Designing a nanobody against SH3 domain-binding glutamic acid-rich-like protein

The target is SH3 domain-binding glutamic acid-rich-like protein from teleost fish.

Target sequence: MSVVVYFSSAGGSREVKQQQNEIFQFLDAKKIIYRTLDITQSPDLKDEMRKKVGNPSAIPPQVFNGDKYCGDYQAFFNAVEDGKPEKFFKL

Starting nanobody, numbered sequentially rather than by an antibody scheme: QVQLVESGGALVQPGGSLRLSCAASGFTFSTSFMRWYRQAPGKEREWVAYIGPYSLFTSYEDSVKGRFTISRDDARNTVYLQMNSLKPEDTAVYYCAKLTFRSGRYEVGSWGQGTQVTVSS

The two are predicted to dock like this:
Amino acid sequence: MSVVVYFSSAGGSREVKQQQNEIFQFLDAKKIIYRTLDITQSPDLKDEMRKKVGNPSAIPPQVFNGDKYCGDYQAFFNAVEDGKPEKFFKL
Amino acid sequence: QVQLVESGGALVQPGGSLRLSCAASGFTFSTSFMRWYRQAPGKEREWVAYIGPYSLFTSYEDSVKGRFTISRDDARNTVYLQMNSLKPEDTAVYYCAKLTFRSGRYEVGSWGQGTQVTVSS
């Protein structure tokens, strides 16, 4: 079980930075072990993220659990609002 | 049905403090994403403060950072805005809002009726 979050430390808009931070803070608060991949560290990481999502226009944050795609911030928001964030993380 | 009822608006002198409340009903409050907005005379509504589910996330518009504090009490289904060091430019109708997220941005799903805050000597 291996939650991975692709993010951008250079983050575009203020809203995107906040969206990324909400996912991190949620994982921390629930004590869910995760890793992060900063797409600003290499063009290969950004390409990897987009290939794994299956969308050449995908932007961070993008969340995976092992090989399973969990979703983007829209999916996270919906799951949290529904009271079922564990389904989003595929835990 | 979603209901948001603001209270606590008053006339205060510059430098004063005021605490606004927003009583919420008709939805699961603890998992909601909430904002305070304000609308000054002749201006568009602007967001002021944001609080996420379980009080895990907060953010503020630059002009109120360090002076305003947003909080929530999930047991009472209530959002608060503590406003300190009030200035005449803080004069506005203050609105509580429940957010949705659509098309890559936050949108207001439901508004309250507003409470008037006036900062004047």
């Amino acid at each position: 079980m291996s939650v991975v979050v692709y993010f951008s430390s250079a983050g575009g808009s203020r809203e995107v930075k906040q969206q990324q931070n909400e996912i991190f803070q949620f994982l921390d608060a629930k004590k869910i072990i995760y890793r992060t991949l900063d797409i600003t560290q290499s063009p290969d990481l950004k390409d990897e993220m987009r290939k794994k999502v299956g969308n050449p226009s995908a932007i961070p944050p993008q969340v995976f659990n092992g090989d399973k795609y969990c979703g983007d911030y829209q999916a996270f928001f919906n799951a949290v609002e529904d009271g079922k964030p564990e389904k989003f993380f595929k835990l | 049905q979603v209901q948001l009822v603001e209270s606590g608006g008053a006339l205060v002198q510059p430098g004063g403090s005021l605490r606004l409340s927003c009583a919420a009903s008709g939805f699961t409050f603890s998992t909601s994403f909430m904002r305070w907005y304000r609308q000054a005379p002749g201006k568009e509504r602007e967001w002021v403060a944001y609080i996420g589910p379980y009080s895990l996330f907060t953010s503020y518009e630059d002009s109120v950072k360090g002076r305003f504090t947003i909080s929530r009490d999930d047991a009472r289904n209530t959002v608060y805005l503590q406003m300190n060091s009030l200035k005449p430019e803080d004069t506005a109708v203050y609105y509580c809002a429940k957010l949705t997220f659509r098309s890559g941005r936050y949108e207001v799903g439901s508004w309250g009726q507003g409470t008037q805050v006036t900062v004047s000597s």

Every structure and binding outcome here comes from computation, and none has been measured.

1. What happens if the nanobody swaps Phe33 to Tyr in CDR1? Computed binding goes down sharply. Both rings rest against target Phe77 and Val80, so the contacts do not explain the drop, though the added hydroxyl may be costly to bury in this nonpolar patch. The starting sequence remains the working design.

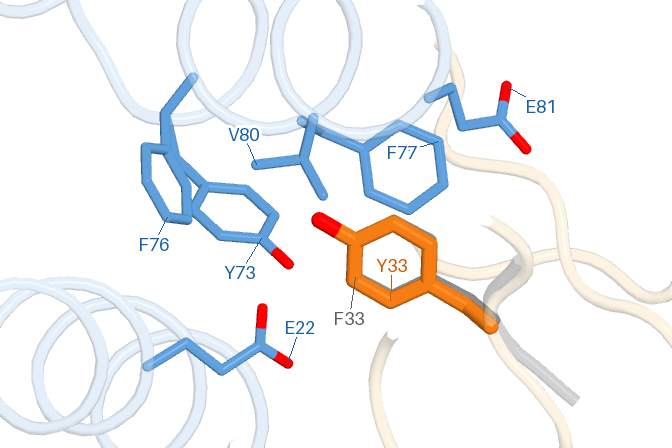
Phe33 to Tyr near target Phe77 and Val80, with the old side chain gray, the new one orange and target residues blue. Each close-up shows one of several predicted models, with close polar atoms joined by dashes; some don't hold up in repeat predictions, and the text doesn't count them.

2. How does a candidate fare with Phe57 to Gln in CDR2 and Leu99 to Lys in CDR3? Its computed binding falls steeply. Gln57 hydrogen-bonds to the backbone of target Glu22, and Lys99 forms a salt bridge with target Glu15. Binder Arg35 also pairs with Glu22, but binder Tyr50 and Tyr106 lose their hydrogen bonds to it. The new polar contacts apparently cannot replace those bonds and the ring at 57.

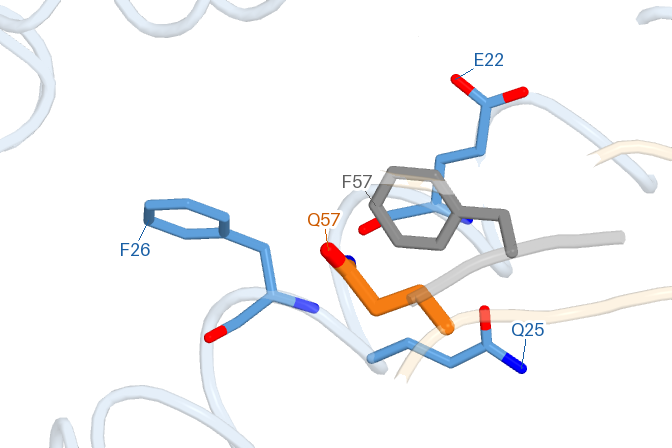
Phe57 to Gln beside target Glu22, Gln25 and Phe26.

3. What about Phe33 to Met together with Tyr106 to Met in CDR3? Computed binding goes far down, and the complex cannot be modelled reliably. Flexible methionine may be a poor substitute for the rings against target Phe77, and it lacks the hydroxyl that Tyr106 offers target Glu22 and Tyr73.

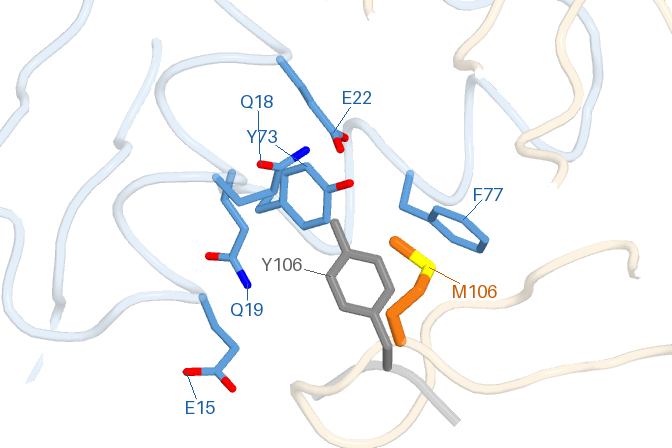
Tyr106 to Met with target Glu22, Tyr73 and Phe77.

4. Does Thr100 to Arg in CDR3 make a difference? Computed binding stays about level. Either side chain only grazes target Phe77, and the new charge finds no partner. Binder Trp47 gains contact with target Arg14, but the candidate is not kept.

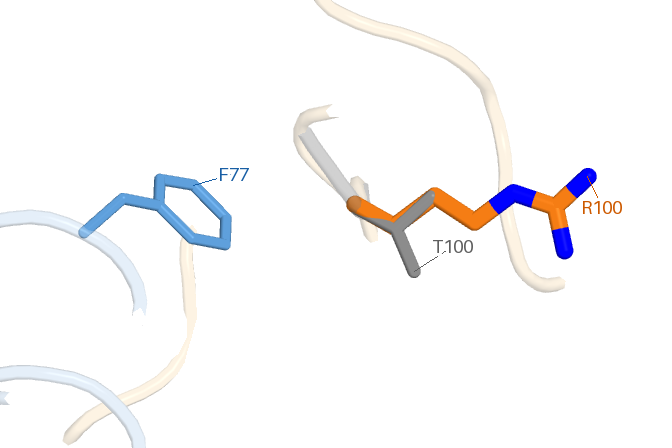
Thr100 to Arg near target Phe77.

5. What follows from Phe33 to Lys plus Phe57 to Arg? Computed binding drops heavily, and no trustworthy pose emerges. Positive charges might seem suited to a site rich in glutamate, but Phe33 lies against nonpolar target Phe77 and Val80, probably a poor home for lysine. The loss cannot be assigned to one swap.

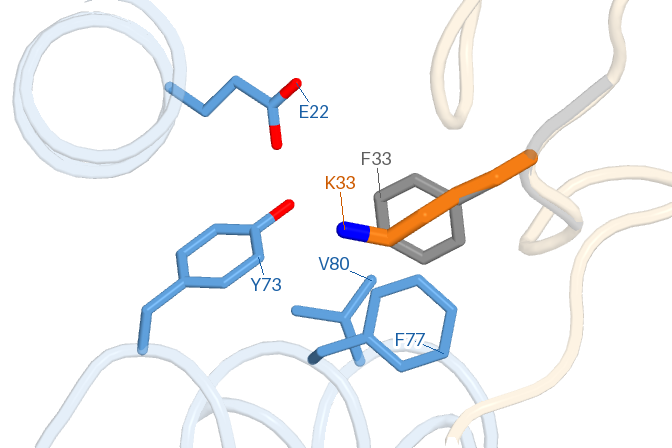
Phe33 to Lys, laid onto the earlier design's pose, near target Phe77 and Val80.

6. How does Pro53 to Ala in CDR2 play out? There is little change in computed binding, and Pro53 stays. The smaller alanine nearly loses touch with target Val80, while binder Phe57 picks up target Gln18 and Asn21, which may compensate.

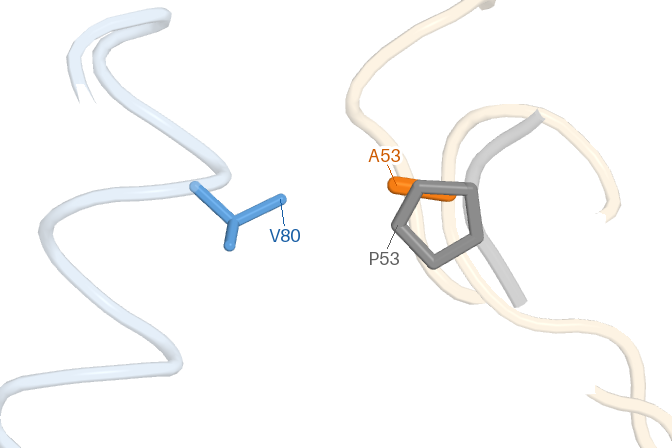
Pro53 to Ala beside target Val80.

7. What if Thr31 to Asn in CDR1 accompanies Phe57 to Lys? Computed binding goes down. Asn31 keeps the hydrogen bond to the backbone of target Glu81, and Lys57 still lies along target Glu22 and Gln25, without a salt bridge. The cost may come from the missing ring, or from binder Tyr106 losing its hydrogen bond to Glu22.

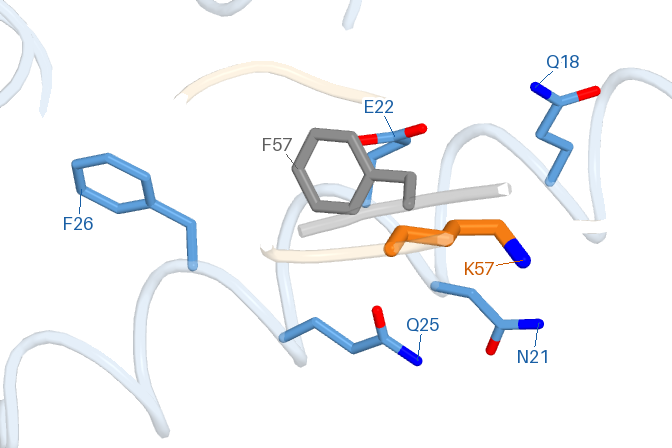
Phe57 to Lys with target Glu22 and Gln25.

8. Where do Ser55 to Gly in CDR2 and Thr100 to Arg lead? Computed binding goes up, and both swaps enter the working design. Position 55 has no lasting target contact and position 100 stays marginal, but binder Phe57 now reaches target Phe26. Since Arg100 alone made little difference, Gly55 probably contributes, alone or with it, perhaps by letting the loop settle differently.

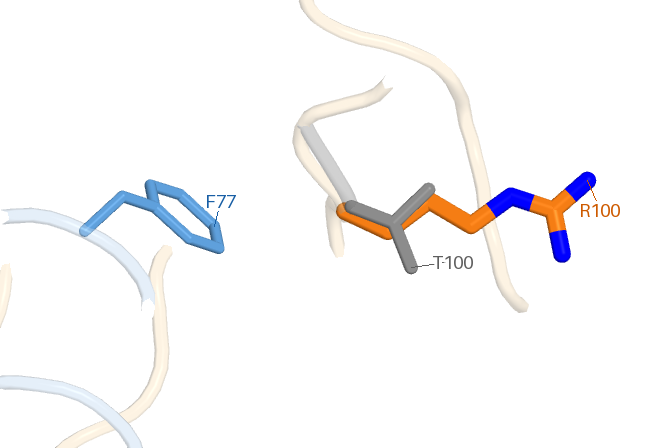
Thr100 to Arg with target Phe77.

9. What comes of Phe57 to Thr with Arg100 to Phe? The result is a large fall in computed binding. Thr57 hydrogen-bonds to target Glu22 but gives up target Phe26, and binder Thr31 and Tyr50 sit less snugly against the target. Phe100 remains peripheral, so the smaller side chain at 57 is the likelier cause, though it is not tested alone.

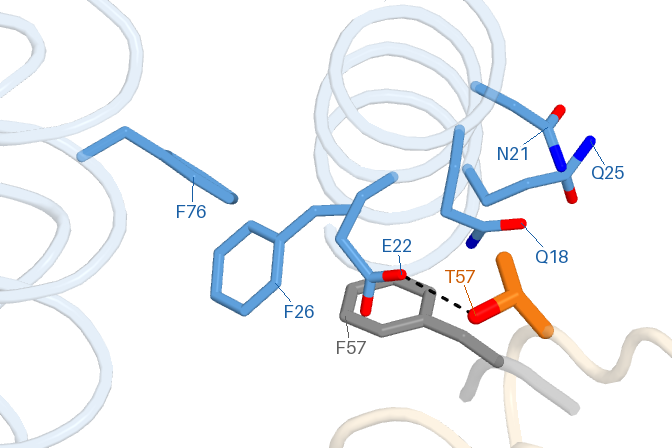
Phe57 to Thr near target Glu22, Gln25 and Phe26.

10. How do Leu56 to Ile in CDR2 and Gly104 to Lys in CDR3 perform? Computed binding rises, and this candidate becomes the working design. Ile56 keeps target Phe26 and Ala29 and adds Gln25, while Lys104, like the glycine, only brushes target Glu15 and Gln19. Binder Tyr106 trades target Phe77 for Gln19, and binder Phe57 leaves Phe26. These mixed changes single out neither swap.

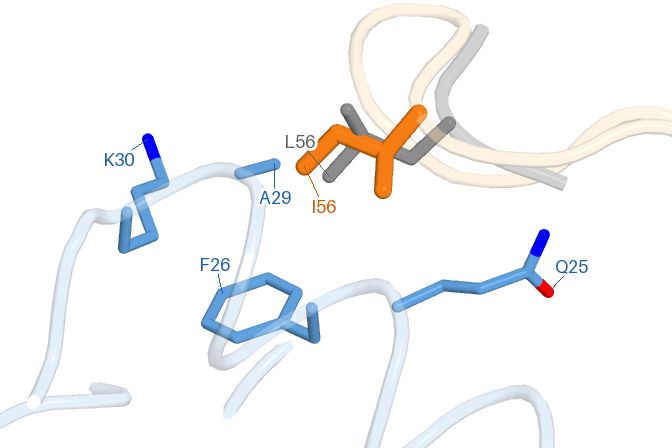
Leu56 to Ile beside target Gln25, Phe26 and Ala29.

11. And if the next swap is Ile56 to Phe? Computed binding holds roughly steady, so Ile56 remains. The ring reaches target Glu22 and Phe76 but leaves Ala29, suggesting that this spot accepts nonpolar side chains of several shapes.

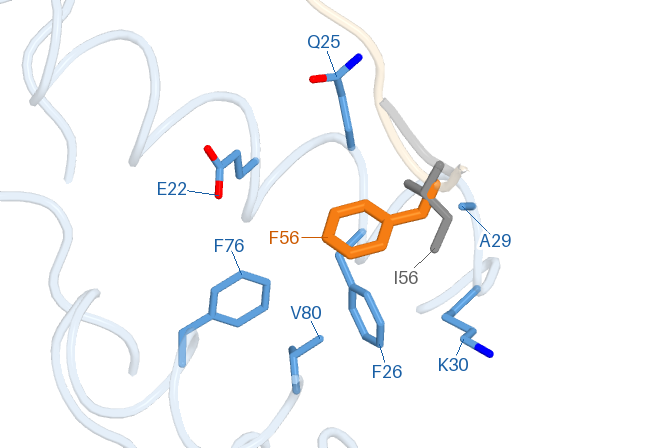
Ile56 to Phe among target Glu22, Phe26, Ala29 and Phe76.

12. What does Phe57 to Tyr do? It sends computed binding up and joins the working design. Tyrosine keeps target Glu22 and Gln25 and extends to Gln18 and Asn21, and a ring with a polar tip plausibly suits this polar helix face. Among other shifts, binder Phe33 adds target Glu22 and Glu81, while binder Phe101 loses a backbone hydrogen bond to target Gln74.

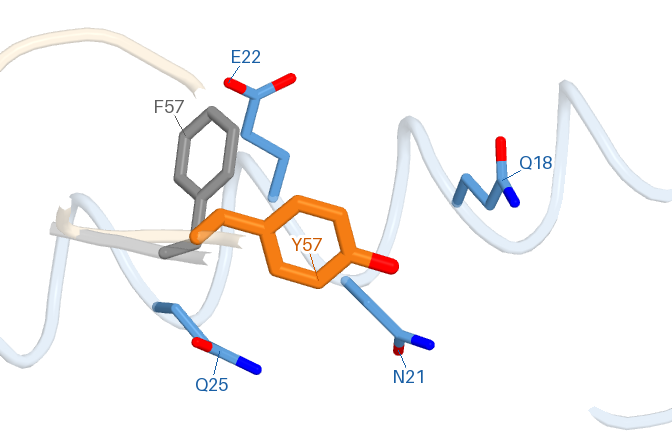
Phe57 to Tyr along target Gln18, Asn21, Glu22 and Gln25.

13. What is the effect of Thr31 to Leu? Computed binding declines. Threonine hydrogen-bonds to the backbone of target Glu81, whereas leucine has no polar side-chain group and touches target Gly83 instead. Losing that bond is a likely reason.

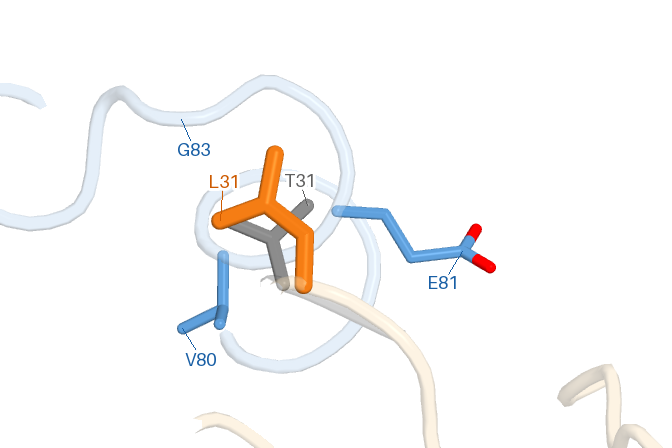
Thr31 to Leu near target Val80, Glu81 and Gly83.

14. How about Thr31 to Val with Tyr57 to Arg? Computed binding goes down a long way. Valine matches threonine's shape but loses the hydrogen bond to target Glu81. Arg57 gains a salt bridge with target Glu22 yet leaves Gln18, and the working design's bonds from Ser103 and Lys104 to target Gln74, and from Lys104 to target Asp72, disappear. The new charge pair seems too little to offset all this.

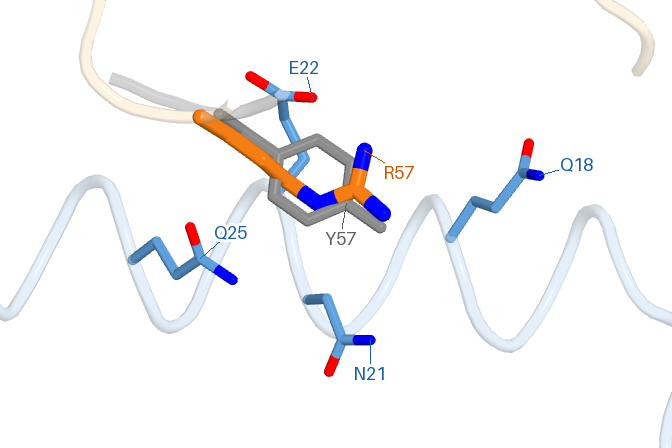
Tyr57 to Arg beside target Gln18, Asn21, Glu22 and Gln25.

15. What happens when Phe33 to Tyr is paired with Tyr57 to Leu? Computed binding plunges. Tyr33 retains only target Phe77, Leu57 loses target Gln18 and Gln25, and the bonds from binder Ser103 and Lys104 break. Tyr33 was harmful alone in the first candidate, so it probably shares the blame.

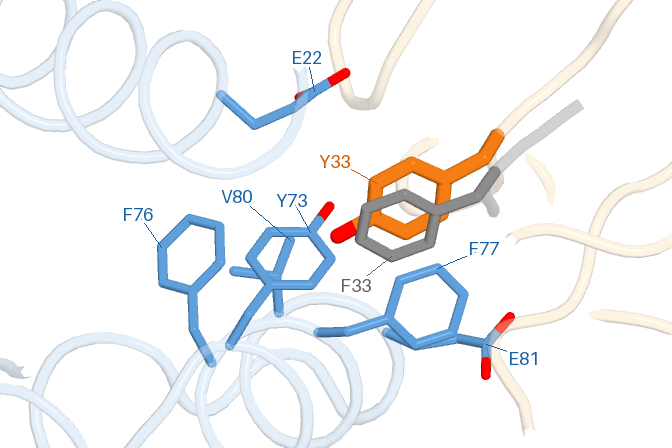
Phe33 to Tyr with target Glu22, Phe77, Val80 and Glu81.

16. How does a candidate with Tyr57 to Asn and Leu99 to Phe compare? Its computed binding is far lower, with no dependable pose to inspect. Asparagine may be too short to cover the target helix, or phenylalanine may crowd a spot where leucine only skimmed target Phe77 and Glu81.

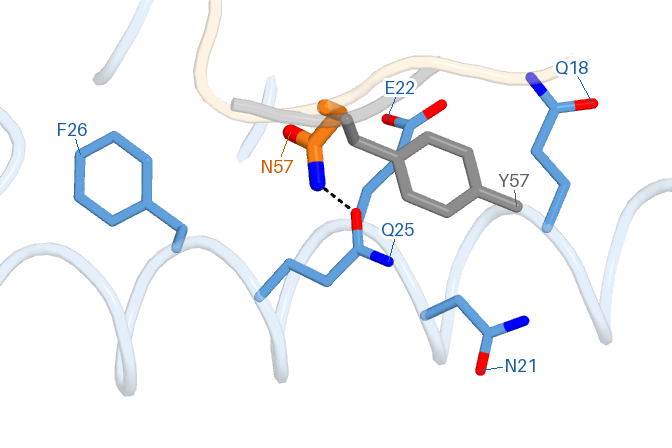
Tyr57 to Asn with target Gln18, Asn21, Glu22 and Gln25.

17. What does Lys98 to Asn in CDR3 bring? Computed binding goes down sharply. Lysine forms a salt bridge with target Glu81, while the shorter, neutral asparagine makes no stable target contact. Binder Ser103 and Lys104 lose their bonds too, so the bridge may also help position the loop.

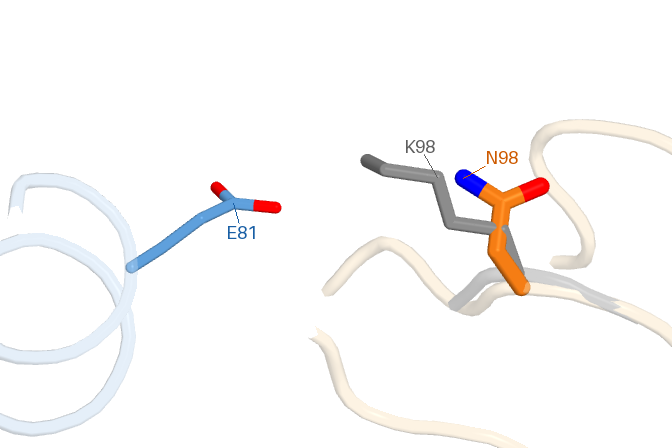
Lys98 to Asn near target Glu81.

The best design overall is candidate 12, whose computed binding is far above that of the start and whose interface is predicted with confidence. It carries Ser55 to Gly, Leu56 to Ile, Phe57 to Tyr, Thr100 to Arg and Gly104 to Lys.

Final sequence: QVQLVESGGALVQPGGSLRLSCAASGFTFSTSFMRWYRQAPGKEREWVAYIGPYGIYTSYEDSVKGRFTISRDDARNTVYLQMNSLKPEDTAVYYCAKLRFRSKRYEVGSWGQGTQVTVSS

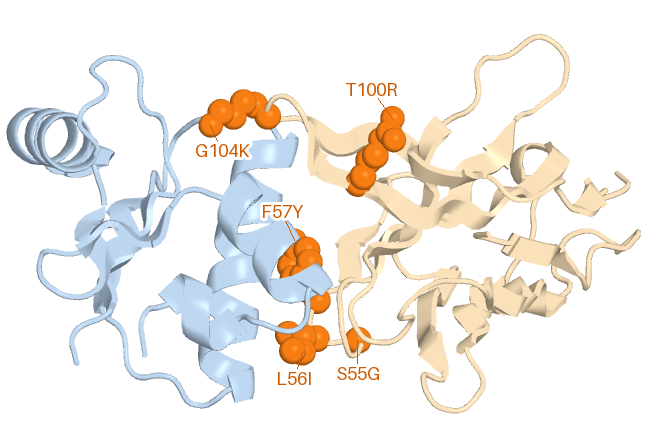
The final complex, with the target pale blue, the binder pale orange and side chains that differ from the start as orange spheres.

The predictions favor a binder that lays aromatic rings against the target's helices: Phe33 on target Phe77 and Val80, and Tyr57 along the polar face from target Gln18 to Gln25. Binder Phe101 and Tyr106 cover target Tyr73 and Phe77, though neither is tested alone. A nonpolar residue at binder position 56 suits target Phe26.

Around these rings, the models favor Lys98 for its salt bridge with target Glu81, and Thr31 for its hydrogen bond to that residue's backbone. In the final model, binder Tyr50 also bonds to target Glu22, and binder Lys104 to target Asp72 and Gln74. Binder positions 53 and 100 look more tolerant, and glycine at 55 may help.

The swaps to avoid, by these predictions, add a hydroxyl at 33, remove the charge at 98 or make 31 nonpolar. Every candidate without a ring at 33 or 57 also has lower computed binding, even when it gains a salt bridge, although each carries a second swap.